Side-chain replacements in a minibinder for ribosomal protein bS16

The target is the small ribosomal subunit protein bS16 from Anaerolineae.

Target sequence: MVRIRLRRVGSRHQPHYRVVIADKESPRDGKFIEVVGHYNPRTEPSTIVFDEEKIYHWLDVGAQPSESVEKLFKIVKLDERYQRLKAGEPQETLLAEAEELYKTRVKDPSTTHIQA

Starting minibinder: QEEELSEEELERLMNYLINRYRNRYRAYRRRYGYSYHGYNGIEFLFDFLMEQYPYMSSRDIDIFWALLRLYRRLRQ

Folding the sequences together gives this model.
Amino acid sequence: MVRIRLRRVGSRHQPHYRVVIADKESPRDGKFIEVVGHYNPRTEPSTIVFDEEKIYHWLDVGAQPSESVEKLFKIVKLDERYQRLKAGEPQETLLAEAEELYKTRVKDPSTTHIQA
Amino acid sequence: QEEELSEEELERLMNYLINRYRNRYRAYRRRYGYSYHGYNGIEFLFDFLMEQYPYMSSRDIDIFWALLRLYRRLRQ
């Protein structure tokens, strides 16, 4: 049985995470099968980037996301897109929608207000 | 023929992003290159680029997604 979970990387003071596919019995910091995304809580907005095509595949074969990963899925609506995929919506359409969401989550380059 | 042109475009986009982040990419390869068991070179690059994502310009983000879309087509 495989899981989708966070694997911490970076320093203790600047942690960020790979989102990985790993065997259930692998240690948290042990070997993993592949990386399917990244999570950086220290950026504004937080950075959440998934390769959703890979994640759809792993979900289809029964991979179990951790509670933390499920929360990230909800933030970027991957959970909703996966249900739409299973309901018959074309994968290409769902991937394009996700891409647009990930592009709009980047830091706003127009932060020119002075009062902050 | 179309696949060959697409592979050339894939390499062009890869090289563009590698050159944009060359110093960081070289450091990333030193740190993780031999510990990425079973990964091919382009998937290793994608893992690197996802880590750089919050620091990328809007143009480089567009190129990243174009690269990923092209790779998905070529994998099929």

All structures and binding outcomes described here are computed predictions, not measurements.

Round 1. The binder receives Glu43Ile in helix 2 and Trp65Tyr in helix 3. The modelled interaction gets much weaker, and the binder cannot be placed reliably. Originally, Glu43 forms a salt bridge with target Lys54, while Trp65 rests against target Val49, Glu99, Tyr102 and Lys103. Losing either the charge or the broad ring could be responsible. The starting sequence remains the working design.

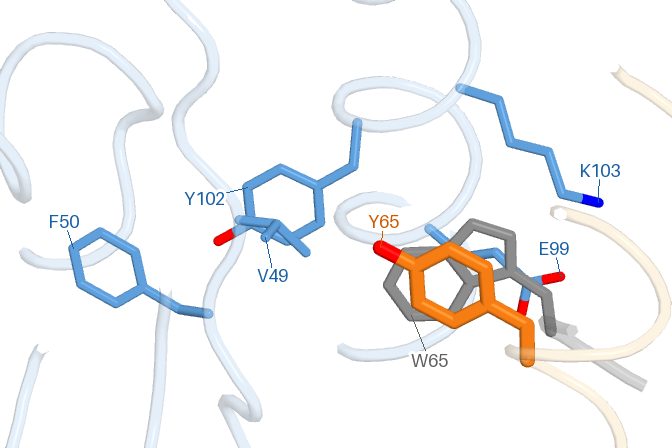
Trp65Tyr beside target Val49, Glu99, Tyr102 and Lys103, with the old side chain gray, the new one orange and target residues blue. Throughout, dashed lines are the polar contacts of just the one model drawn; some don't hold up in repeat predictions, and the text doesn't count them.

Round 2. Tyr28Arg in helix 1 and Asp62Glu in helix 3 leave predicted affinity about the same. Position 28 trades a hydrogen bond to target Arg18 for a nearby like charge, while the longer Glu62 keeps the salt bridge to target Lys103. New salt bridges elsewhere, including binder Asp47 to target Arg18, may offset the repulsion. Neither replacement is kept.

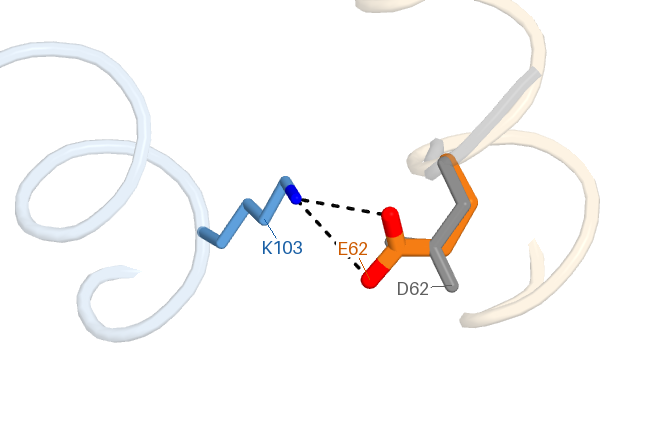
Asp62Glu beside target Lys103.

Round 3. Arg72Asn and Arg75Glu, both in helix 3, are predicted to destabilize the complex severely, leaving no dependable binding mode. Arg72 had formed salt bridges with target Asp51 and Glu53, whereas Arg75 only grazed target Lys54. Removing positive charge and adding negative charge probably suits this acidic patch poorly. The working design stands.

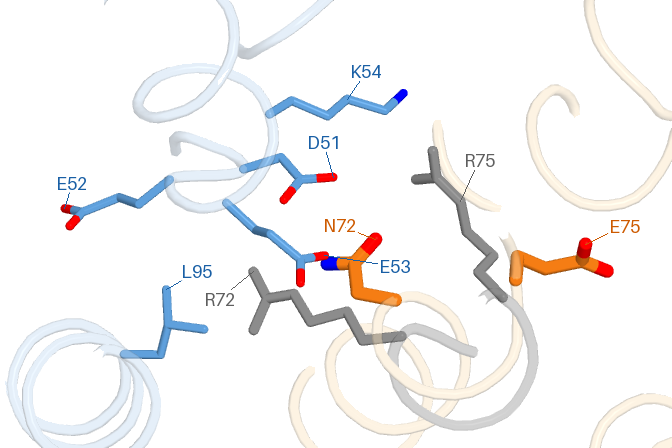
Arg72Asn and Arg75Glu overlaid on the earlier design's pose, near target Asp51, Glu53, Lys54 and Leu95.

Round 4. With Tyr32Lys in helix 1 and Pro54His in helix 2, the modelled interaction is essentially unchanged. Lys32 lies against target Arg18 as the tyrosine did, though it brings a like charge. His54 retains proline's contact with target Thr43 but not with Thr47. Both seem tolerated, but neither is adopted.

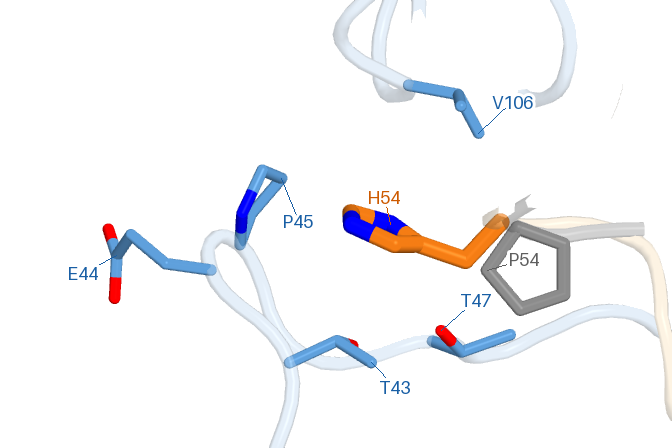
Pro54His near target Thr43 and Thr47.

Round 5. Pro54Gly in helix 2 and Ser58Gln in helix 3 bring a predicted gain. Gly54 gives up proline's packing against target Thr43 and Thr47, and Gln58 only brushes target Lys103 and Lys107, where serine had no lasting contact. Nearby, binder Tyr53 settles against target Tyr102, and binder Tyr55 hydrogen-bonds to target Asn40. The benefit may therefore be indirect, through better seating of these tyrosines. Both replacements enter the working design.

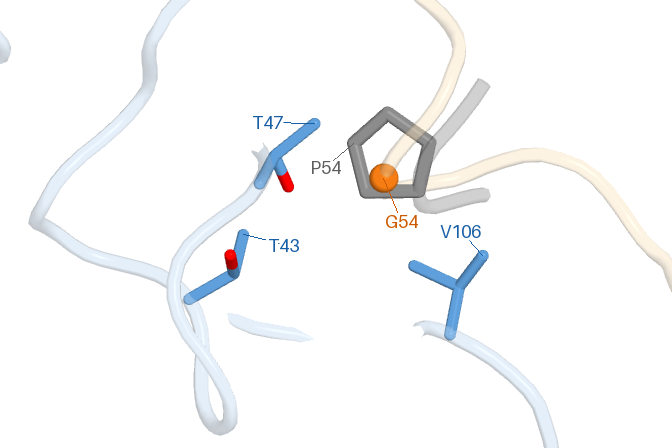
Pro54Gly near target Thr43, Thr47 and Val106.

Round 6. Arg24Asp in helix 1 and Arg69His in helix 3 are expected to reduce affinity. Position 24 has no persistent target contact in either form. The shorter, mostly neutral His69 offers target Glu99 a hydrogen bond in place of arginine's salt bridge, a plausible source of the loss. The pair is discarded.

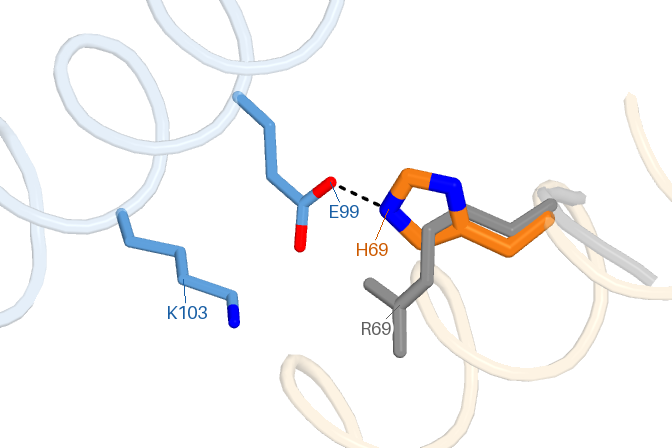
Arg69His beside target Glu99 and Lys103.

Round 7. Glu43Trp and Tyr53Val, both in helix 2, produce a large predicted loss, and the binder's placement becomes uncertain. Tyr53 had nestled among target Thr47, Val49, Tyr102 and Val106, hydrogen-bonding to the backbone of Tyr102. Valine lacks both the reach and the hydroxyl, while Trp43 cannot form the salt bridge to target Lys54. Neither is retained.

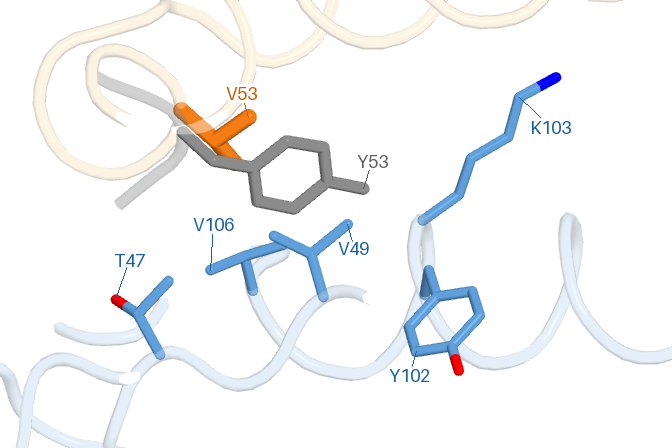
Tyr53Val overlaid on the earlier design's pose, among target Thr47, Val49, Tyr102 and Val106.

Round 8. After Gln1Ser at the binder's N-terminus and Trp65Phe in helix 3, the modelled interaction gets weaker. Neither residue at position 1 engages the target. Phe65 still meets target Glu99, Tyr102 and Lys103 but loses Val49, suggesting that tryptophan's larger ring is needed to span this surface. The working design is unchanged.

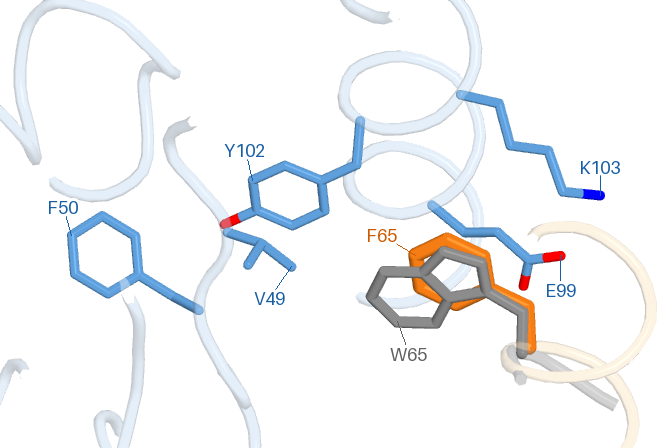
Trp65Phe beside target Val49, Glu99, Tyr102 and Lys103.

Round 9. Tyr28Gly in helix 1 and Tyr55Glu in helix 2 are predicted to destabilize the complex. Gone are Tyr28's hydrogen bond to target Arg18, Tyr55's hydrogen bond to target Asn40 and its packing against target Thr43. Neither new residue holds a contact, and glycine may also loosen the helix. Both tyrosines stay.

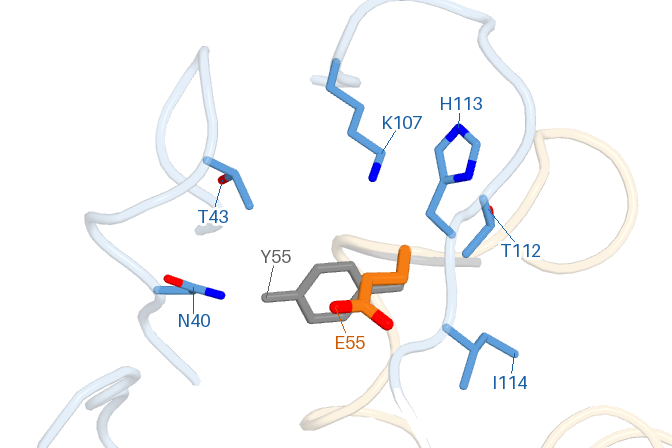
Tyr55Glu near target Asn40 and Thr43.

Round 10. Glu43Pro in helix 2 and Ile61Arg in helix 3 give a predicted loss. Pro43 forfeits the salt bridge to target Lys54 and may distort its helix. Arg61 keeps isoleucine's contact with target Val106 but not with Lys103. Binder Tyr53 also loses its hold on target Tyr102, so the disturbance appears to spread. The replacements are dropped.

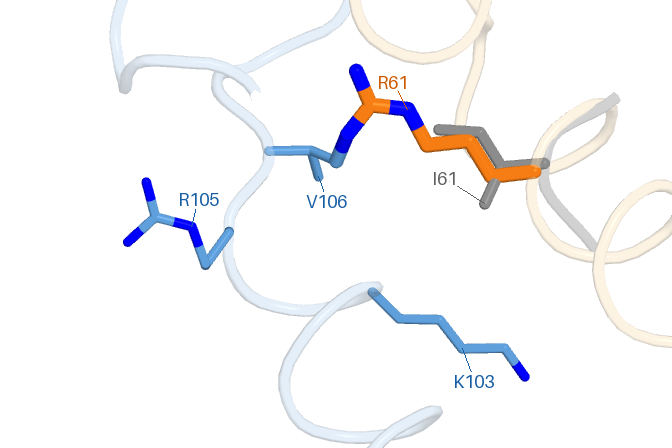
Ile61Arg beside target Lys103 and Val106.

Round 11. Glu51Leu and Tyr55Arg, both in helix 2, are expected to reduce affinity sharply. Glu51 had lain against target His16 and His38, but the branched leucine reaches only His38. Arg55 preserves neither of tyrosine's contacts with target Asn40 and Thr43. Either change could contribute, and neither is kept.

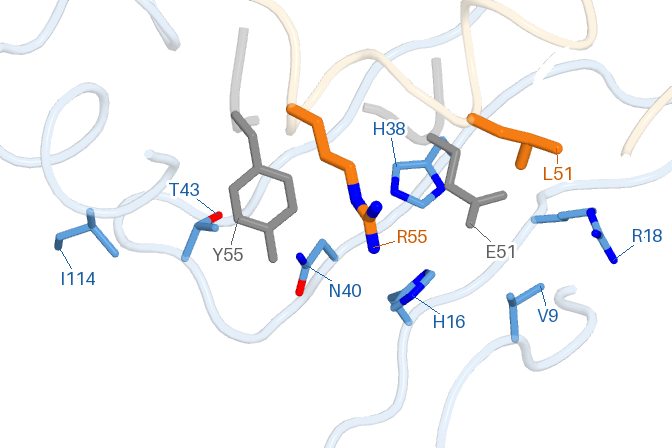
Glu51Leu and Tyr55Arg near target His16, His38, Asn40 and Thr43.

Round 12. With Tyr53Thr in helix 2 and Arg69Leu in helix 3, the modelled interaction gets far weaker, and no trustworthy arrangement emerges. Threonine has a hydroxyl but is probably too short to reach the backbone of target Tyr102, as tyrosine did. Leucine cannot reproduce the salt bridge to target Glu99. The working design stands.

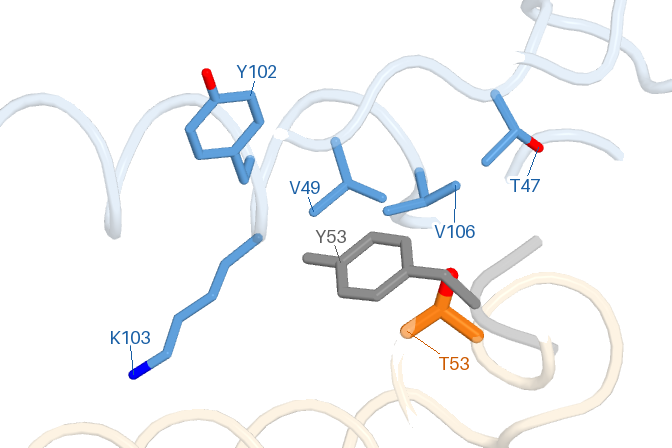
Tyr53Thr overlaid on the earlier design's pose, among target Thr47, Val49, Tyr102 and Val106.

Round 13. Tyr28Ala in helix 1, combined with Arg69Leu in helix 3, causes a large predicted loss. Ala28 lacks the hydrogen bond to target Arg18, and Leu69 only skims target Glu99, arginine's salt-bridge partner. Since alanine favors helices, lost polar contacts are a likelier explanation than a loosened helix 1. Both are discarded.

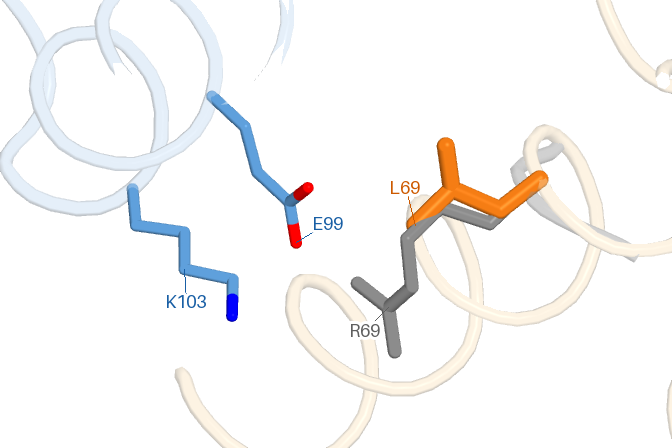
Arg69Leu beside target Glu99 and Lys103.

Round 14. Tyr36Leu, in the loop after helix 1, and Gln58His in helix 3 make little difference to predicted affinity. Leu36 keeps contact with target Phe32 and adds Arg18. His58 engages more closely than glutamine, hydrogen-bonding to the target backbone at Lys103 and Val106. However, binder Trp65 loses contact with target Lys103, and binder Arg72 with target Leu95, perhaps cancelling the benefit. Neither replacement is adopted.

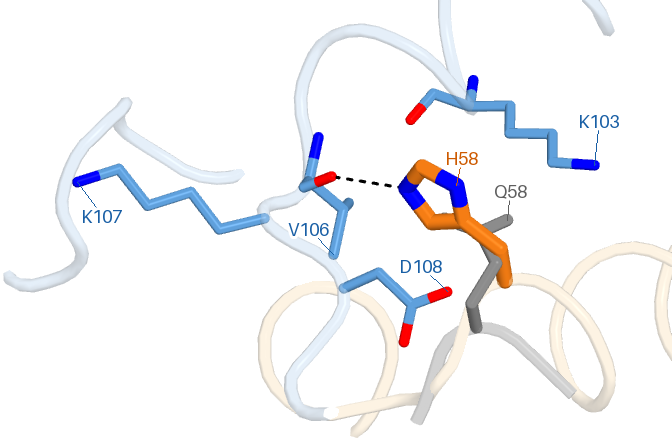
Gln58His near target Lys103, Val106, Lys107 and Asp108.

Round 15. Ser35Glu in helix 1 and Glu51Met in helix 2 are expected to enhance affinity. Where serine had no stable contact, Glu35 forms salt bridges with target Arg7 and Arg18 and leans against target Phe32. The flexible, unbranched Met51 preserves contact with target His16 and His38. Binder Tyr32 and Asp47 also gain hydrogen bonds to target Gly10 and His38, respectively. Charge complementarity is an attractive explanation, although neither replacement is tested alone. Both join the working design.

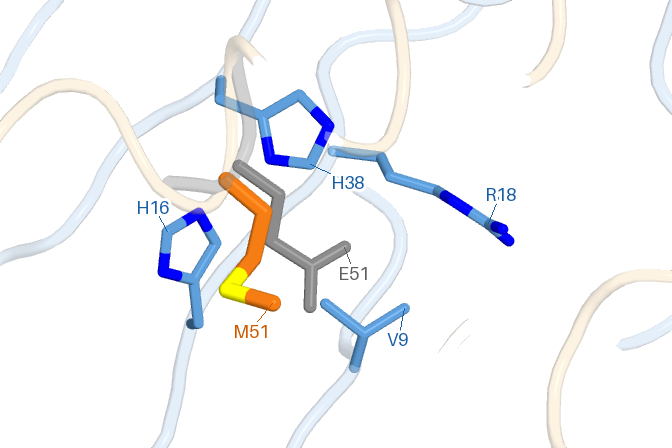
Glu51Met beside target Val9, His16, Arg18 and His38.

Round 16. Gly54Ser in helix 2 and Arg69Met in helix 3 are predicted to destabilize the complex. Ser54 adds a hydrogen bond to target Asn40 and sits closer against Thr47. However, Met69 loses the salt bridge to target Glu99, and binder Asp47 and Met50 lose contacts with target His38. These losses apparently outweigh serine's additions, and the pair is dropped.

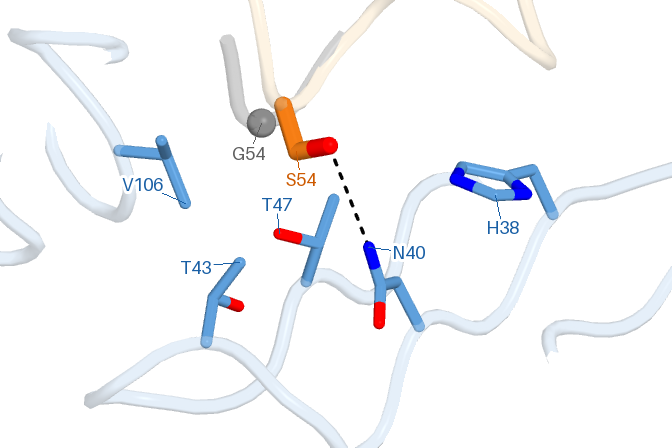
Gly54Ser near target His38, Asn40, Thr43 and Thr47.

The best design overall is the one from round 15, carrying Ser35Glu, Glu51Met, Pro54Gly and Ser58Gln. Its modelled interaction is much stronger than that of the starting design, and its interface is predicted with confidence.

Final minibinder: QEEELSEEELERLMNYLINRYRNRYRAYRRRYGYEYHGYNGIEFLFDFLMMQYGYMSQRDIDIFWALLRLYRRLRQ

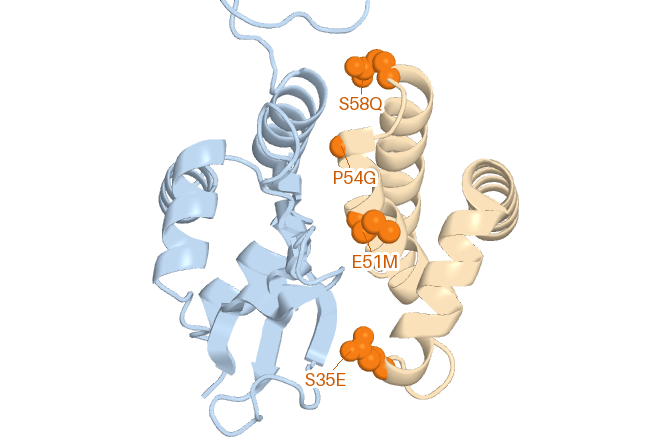
The final complex, with the target pale blue, the binder pale orange and the side chains that differ from the start as orange spheres.

Because every round pairs two replacements, preferences at single positions are inferences. The predictions favor large aromatic side chains on the binder: Tyr53 and Trp65 against target Val49 and Tyr102, and Tyr55 beside target Asn40 and Thr43. They also favor methionine at binder position 51, against target His16 and His38, and glycine at 54 together with glutamine at 58.

The favored charges complement the target patch by patch. Binder Glu35 and Asp47 serve the basic patch around target Arg18, where binder Tyr28 adds a hydrogen bond. Binder Glu43 pairs with target Lys54, and an acidic residue at binder position 62 with target Lys103. Binder Arg69 meets target Glu99, while binder Arg72 and Arg75 face target Asp51 and Glu53.

The predictions argue against shrinking the binder's aromatics at 53 and 65, replacing Tyr55 with a charged residue, cutting Tyr28 down to glycine or alanine, or removing the charges at 43, 69 and 72.